# Mutating a minibinder against a bacterial four helix bundle protein

The target, a bacterial four helix bundle protein: MKYKNFEELPVWQAAVEFALKVFEFTDKADFRGFGDTKNQLERATVSISNNIAEGFERGANTELIYFLYISKGSAGECRSMLRLCEYAPRFSNFKSEISNLINRAVGISKQLNGWLESLKNSKIKGNRYLTKEDRKWIAKDKELAEFDAQMAEYRRQHLEMLERRHHDPGSAPADSALDESH

The starting binder, a helical design of 70 residues: MSRAARIVADLLEPLRQEAKDEGVDFVEILDRFAESIQELIEAGDDDDVLDEEILSLIRTAREETAEAES

Folding the sequences together gives this model.
């Protein structure tokens, strides 16, 4: 099966979701006294999805491998900085959120690793040709329409959170853990 | 072994396959890949030491390949 564009890639979608949640965290948390860590985390999270997209657009397996390694490195940088935040007492109120972010970064690294292993042994030209073996490392195929619907729901929940803060500006930051499963 | 060396080792067989697919020799593919990395460095996201190390190793592999074929 072939992907027509990078927005259909499950790992790209996971990287975008990760980045959105990292920005929610960095918007709420106080990084004073941690040097440039906030900016480094924000740059690294954007780098994950951007390098996946760049490698995909180039079309050659060799360039895709190169960019996927860069993306994997950025996921590792994010995980390292999130571990730093997890150990720091000032972020203790974010422990559950940080743990979720770390788990997401690990998941992205595993998906990238699986794809990299497949590409290193592939005789198929280009990133659009996935063998049956290549597909086993992809966590889940998603249609772009399903991902777009998921992002629209994320945006709707975020807007509801902002409206509650507007009506009650002295309250704690919105509970980003609102569960969509009911 | 450095991270750059691991990445380059993982790239060599795919680069050989690309040369076969395009009907060009391996030296030419290595030259084209090195140029692509050089362009990324010149575009300048960061001073990414990793990219420079990868470029150096690709150029070394290119020279070794050319010498072996001479």
């Amino acid at each position: 099966m072939k992907y027509k564009n990078f927005e259909e890639l499950p790992v790209w979608q996971a990287a975008v979701e990760f980045a959105l949640k990292v920005f929610e965290f960095t918007d709420k948390a106080d990084f004073r006294g941690f040097g440039d860590t906030k900016n480094q985390l924000e740059r690294a999270t954007v780098s994950i999805s951007n390098n996946i997209a760049e490698g995909f657009e180039r079309g050659a397996n060799t360039e895709l491998i190169y960019f996927l390694y860069i993306s994997k490195g950025s996921a590792g940088e994010c995980r390292s900085m999130l571990r730093l935040c997890e150990y720091a007492p000032r972020f203790s109120n974010f422990k559950s959120e940080i743990s979720n972010l770390i788990n997401r970064a690990v998941g992205i690294s595993k998906q990238l690793n699986g794809w990299l292993e497949s590409l290193k042994n592939s005789k198929i030209k280009g990133n659009r040709y996935l063998t049956k073996e290549d597909r086993k490392w992809i966590a889940k195929d998603k249609e772009l329409a399903e991902f777009d619907a998921q992002m629209a729901e994320y945006r709707r929940q975020h807007l509801e959170m902002l409206e509650r803060r507007h009506h009650d500006p002295g309250s704690a930051p919105a509970d980003s853990a609102l569960d969509e499963s009911h | 072994m450095s991270r750059a060396a691991r990445i380059v080792a993982d790239l060599l067989e795919p680069l050989r396959q690309e040369a076969k697919d395009e009907g060009v020799d391996f030296v030419e593919i290595l030259d084209r890949f090195a140029e692509s990395i050089q362009e990324l460095i010149e575009a300048g996201d960061d001073d990414d030491v990793l990219d420079e190390e990868i470029l150096s190793l690709i150029r070394t592999a290119r020279e070794e390949t050319a010498e072996a074929e001479s």

The site centres on a helical stretch of the target that presents T62, E63, I65, Y66, F67, Y69 and I70, with the target's R58, K120, K123 and K125 nearby. All structures and binding effects here are computed, and no binder has been made or tested.

Every mutation is in the binder. Each candidate is built from the best design so far, called the parent, and compared with it.

## I54T and A61V

In the binder's third helix, I54 rests against the target's Y66, while A61 has no steady contact with the target. Do I54T and A61V together affect binding?

They seem to: predicted binding improves greatly, and this candidate becomes the parent. T54 still touches Y66 and adds a hydrogen bond to it, the binder's I7 now reaches that tyrosine too, and V61 makes no lasting target contact. Threonine plausibly suits a partner with both a ring and a hydroxyl, but neither mutation is tried alone, so the credit stays with the pair.

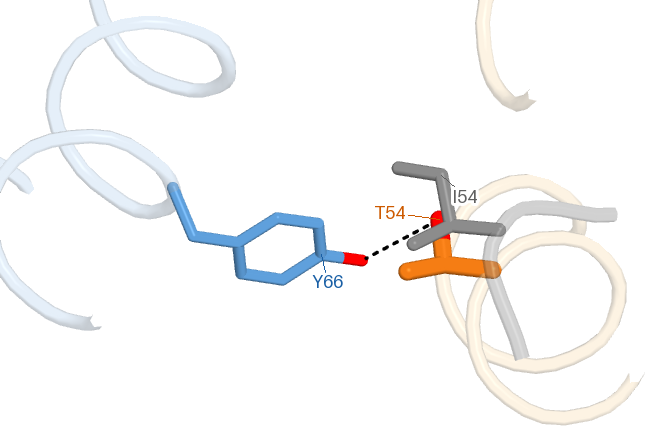
I54T beside the target's Y66, with the old side chain in gray, the new one in orange and the target in blue. Each close-up shows one of several predicted models, with close polar atoms joined by dashes; the discussion ignores those that don't recur across predictions.

## I7L

I7, in the binder's first helix, lies against the target's Y66 and Y69. Does I7L tend to improve or spoil binding?

It is predicted to spoil it badly, so I7 stays. Leucine touches both tyrosines, but the hydrogen bond from the binder's T54 to Y66 disappears. Moving the side chain's branch may disturb the fit around the rings, though the contacts hardly explain so large a drop.

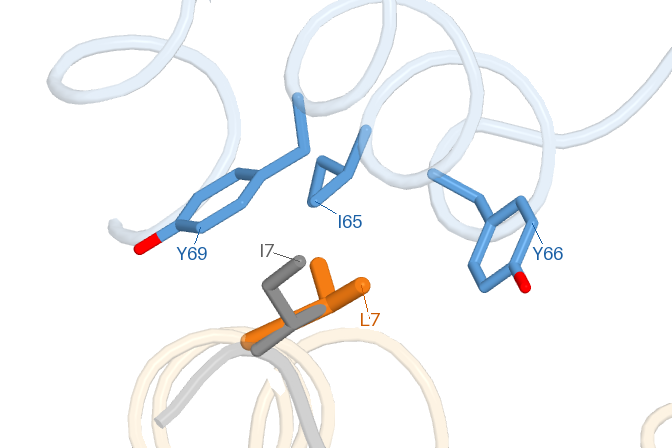
I7L with the target's I65, Y66 and Y69.

## I7M

True or false: I7M, which puts methionine in place of the isoleucine touching the target's Y66 and Y69, would boost affinity.

False; predicted affinity falls sharply, and the parent stands. The candidate has no reliable placement on the target, so its contacts cannot be read. With leucine also faring poorly, this position seems to need isoleucine's compact shape as well as its hydrophobicity.

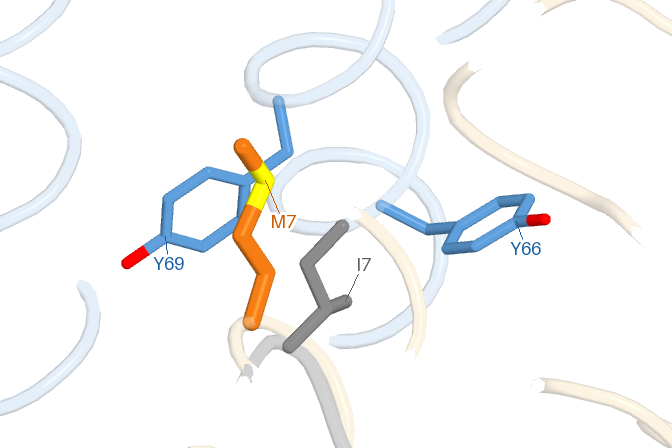
I7M laid onto the parent's pose, near the target's Y66 and Y69.

## P14D

P14, in the binder's first helix, sits against the target's I65. True or false: P14D makes the binder weaker.

True, it is predicted to be much weaker, and proline is kept. No convincing complex emerges. Aspartate would press a charge against a hydrophobic side chain, and removing proline may also change the local shape of the helix.

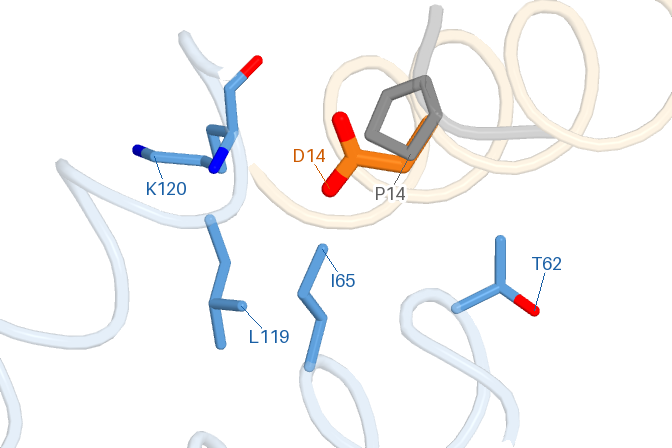
P14D overlaid on the parent's pose, with the target's T62, I65, L119 and K120.

## L15N and D51L

L15 in the binder's first helix touches the target's T62, and D51 in the third hydrogen-bonds to the target's Y66. Is binding impaired by L15N with D51L?

Yes, severely in the prediction, and neither is kept. The binding arrangement becomes uncertain. One mutation makes a nonpolar contact polar and the other removes a hydrogen-bond acceptor, so either could contribute.

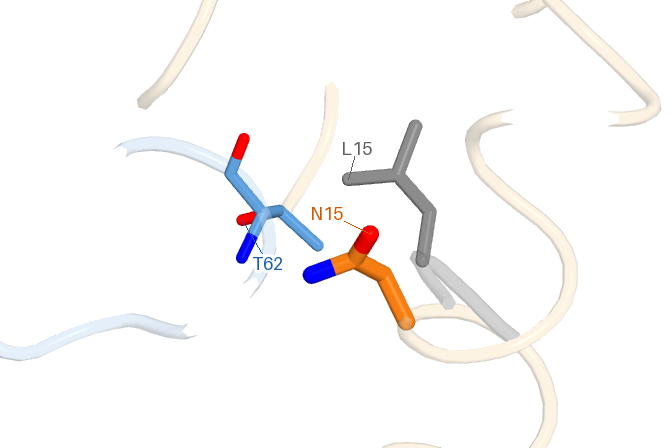
L15N placed on the parent's pose, beside the target's T62.

## D21N

The binder's D21, late in the first helix, touches the target's K125. How would you characterise the impact of D21N on the bound state?

The modelled bound state is strongly destabilised, with no dependable pose, so D21 remains. Asparagine is about the size of aspartate but neutral. Attraction to the lysine may therefore matter, although the parent shows no salt bridge between these two residues.

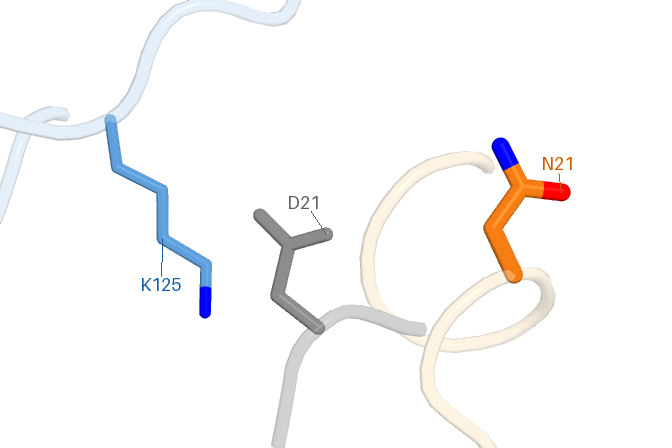
D21N laid onto the parent's pose, next to the target's K125.

## L50F and T54Y

In the binder's third helix, L50 only grazes the target's Y66 and I70, while T54 touches Y66 and hydrogen-bonds to it. Tell me whether L50F with T54Y affects binding.

It seems to: predicted binding weakens greatly, and the parent is unchanged. The candidate finds no clear position on the target. Two aromatic rings a helical turn apart may crowd Y66, but their separate effects are unknown.

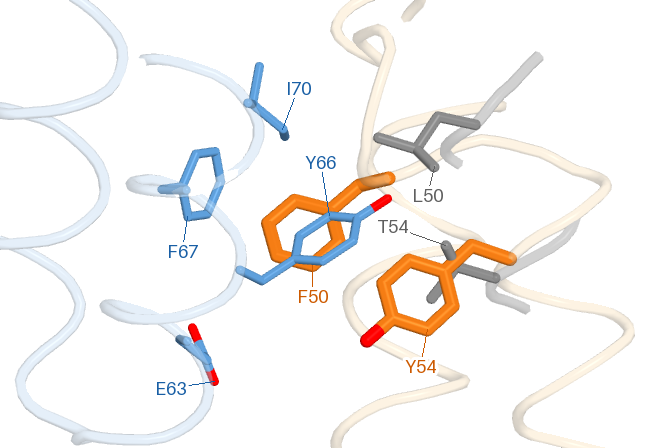
L50F and T54Y overlaid on the parent's pose, with the target's E63, Y66, F67 and I70.

## L15N

The binder's L15 leans on the target's T62. Could you let me know whether L15N by itself tends to improve or spoil binding?

It tends to spoil it, by a wide predicted margin, and is set aside. Again the complex is ill defined, so L15N does harm without D51L. Leucine probably covers the threonine's methyl group in a way that a polar amide cannot, and it also favors a helix more than asparagine does.

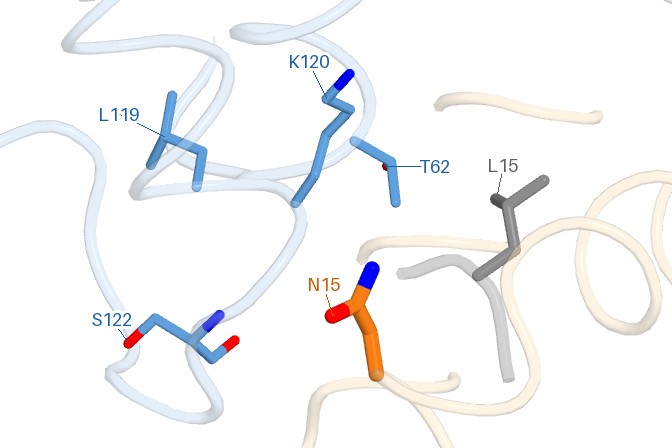
L15N placed on the parent's pose, with the target's T62, L119, K120 and S122.

## I7M and F33Y

The binder's I7 meets the target's Y66 and Y69, while F33, in the second helix, touches the target's T62, E63 and Y66. True or false: I7M with F33Y would boost affinity.

False; computed affinity drops steeply, no trustworthy pose appears, and both mutations are discarded. I7M already does this alone. The added hydroxyl at position 33 evidently fails to rescue it, but its own effect cannot be judged.

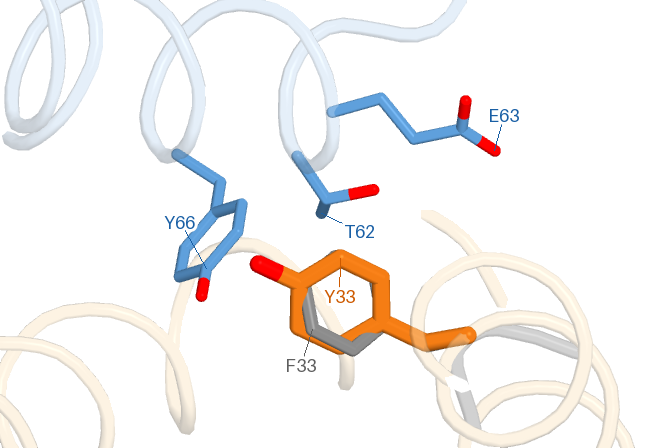
F33Y laid onto the parent's pose, among the target's T62, E63 and Y66.

## L50Y

The binder's L50 makes only glancing contact with the target's Y66 and I70. True or false: L50Y makes the binder weaker.

True, predicted binding is far weaker, and leucine stays. The candidate's placement is unresolved. Both candidates with a ring here fare badly, which suggests that light contact need not mean spare room, either at the interface or between the binder's own helices.

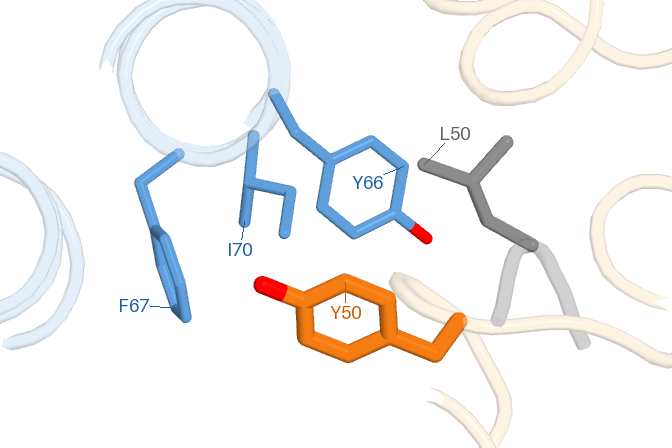
L50Y overlaid on the parent's pose, near the target's Y66, F67 and I70.

## L15S and I37L

The binder's L15 touches the target's T62, and I37, in the second helix, rests on the target's Y66. Is binding impaired by L15S with I37L?

Yes, it is predicted to be heavily impaired, and the parent is retained. There is no credible pose to inspect. Serine, like asparagine, takes away nonpolar surface at position 15, but this pair cannot show how much of the loss comes from each mutation.

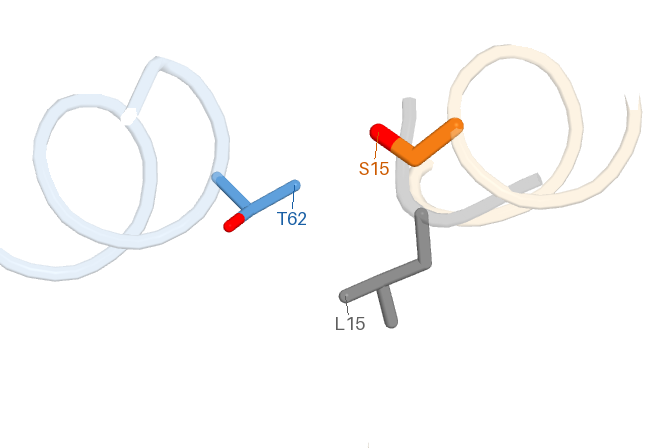
L15S placed on the parent's pose, beside the target's T62.

## D21K and D51E

The binder's D21 lies against the target's K125, and its D51 hydrogen-bonds to the target's Y66. What do D21K and D51E together do to the bound state?

They greatly destabilise it in the prediction, leaving the pose in doubt, and both aspartates are kept. Lysine would face another positive charge, while the longer glutamate might overshoot the tyrosine hydroxyl. The first idea agrees with D21N, but neither is checked separately.

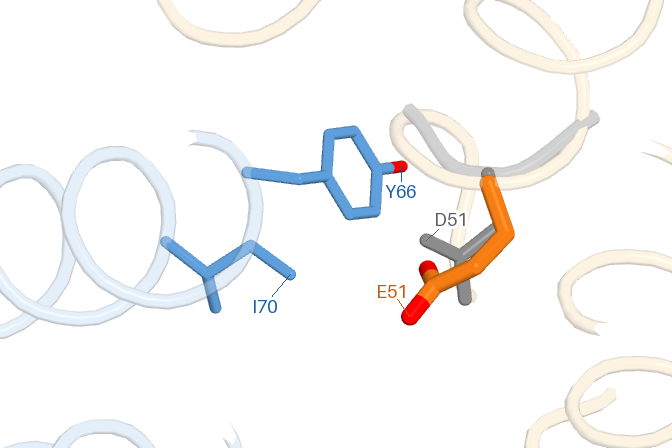
D51E laid onto the parent's pose, with the target's Y66 and I70.

## E18S and D21P

In the binder's first helix, E18 touches and hydrogen-bonds to the target's T62, and D21 contacts the target's K125. Do E18S and D21P together affect binding?

They seem to: modelled binding is much poorer, and neither goes forward. No firm arrangement is found. Serine may be too short to reach T62, and proline could distort the helix while also removing the negative charge near K125.

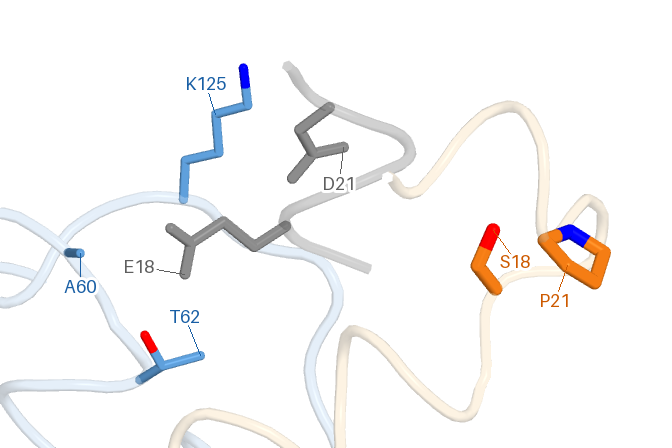
E18S and D21P overlaid on the parent's pose, with the target's A60, T62 and K125.

## T54D

The binder's T54 both touches the ring-bearing Y66 of the target and hydrogen-bonds to it. Does T54D tend to improve or spoil binding?

It is expected to spoil it considerably, so threonine remains. The complex cannot be placed with any certainty. Aspartate can accept hydrogen bonds, but it lacks threonine's methyl group and brings a charge close to the binder's own D51. A small, neutral side chain seems a better fit.

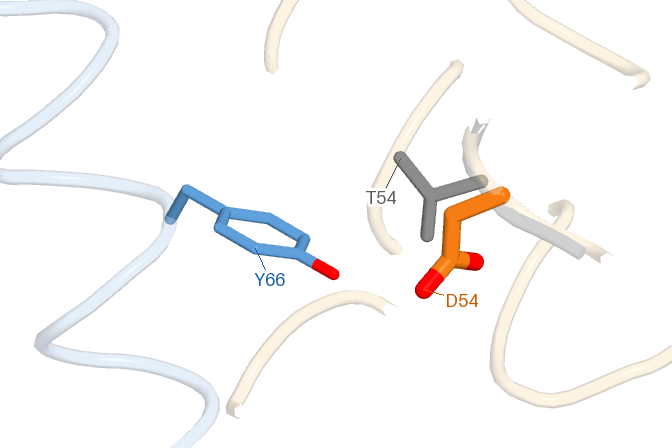
T54D placed on the parent's pose, next to the target's Y66.

## I37L

The binder's I37 presses on the target's Y66 from the second helix. True or false: I37L alone would boost affinity.

False; predicted affinity goes far down, the pose is unreliable, and the parent stands. I37L is thus harmful even without L15S. Leucine's forked end may sit awkwardly against the ring while adding no new interaction, though no contacts are available to confirm this.

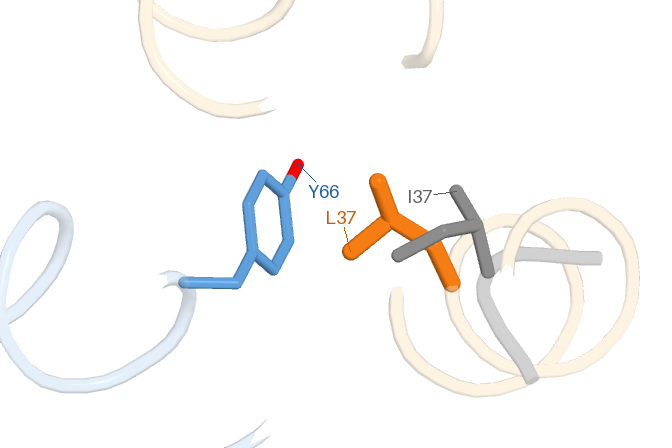
I37L laid onto the parent's pose, beside the target's Y66.

## I37R

True or false: I37R, which replaces the isoleucine resting on the target's Y66 with arginine, makes the binder weaker.

False, it is predicted to bind more strongly, and this candidate becomes the parent. R37 keeps the contact with Y66 and forms a salt bridge with the target's E63, despite coming close to the target's positively charged R58. The binder's Q17 now touches the target's K123, and its L50 settles against Y66 and I70, while T54 loses its hydrogen bond to Y66. Arginine's long stem probably serves the ring while its tip reaches an acid that leucine cannot pair with.

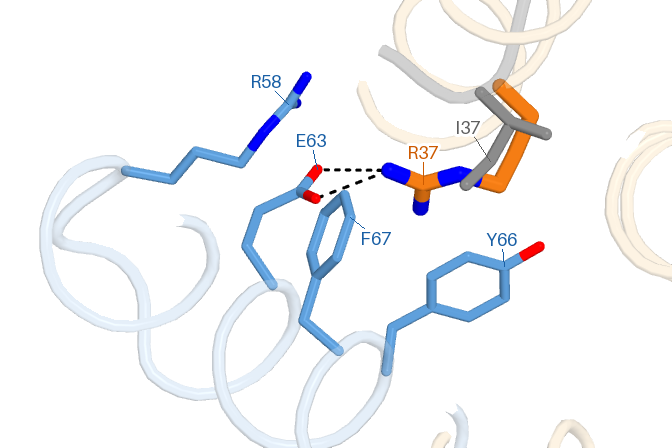
I37R with the target's R58, E63, Y66 and F67.

## The resulting design

The best design carries I37R, I54T and A61V. It is predicted to bind far better than the starting binder, with a confidently modelled interface.

Its sequence: MSRAARIVADLLEPLRQEAKDEGVDFVEILDRFAESRQELIEAGDDDDVLDEETLSLIRTVREETAEAES

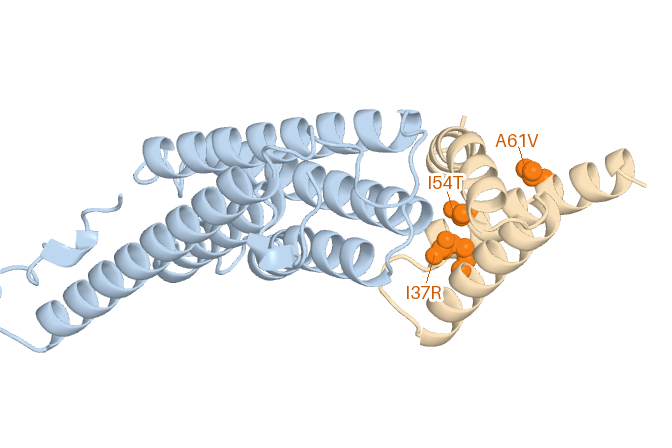
The whole final complex, with the target in pale blue, the binder in pale orange and the side chains that differ from the start as orange spheres.

## What does this target want from a binder?

The predictions favor a close fit around the target's Y66, which the binder surrounds with I7, F33, R37, L50, D51 and T54. They favor isoleucine at 7, leucine at 50 and a side chain at 37 that can both lie on the ring and pair with the target's E63. Threonine suits 54, although it arrives together with V61 and its hydrogen bond proves dispensable. F33 and D51 are changed only in pairs, so the case for them rests on their contacts.

Along the binder's first helix, the predictions favor nonpolar P14 and L15 against the target's I65 and T62, and an acidic D21 near the target's K125. The final model also has the binder's E18 hydrogen-bonded to T62, and salt bridges from its D10 and E22 to the target's K120 and K125.

The mutations to avoid, on these predictions, are charge at 14 or 54, small polar residues at 15, loss of the acid at 21 and aromatic bulk at 50. Even isoleucine to leucine, at 7 or 37, is strongly disfavored, so a hydrophobic side chain here appears to need the right shape too.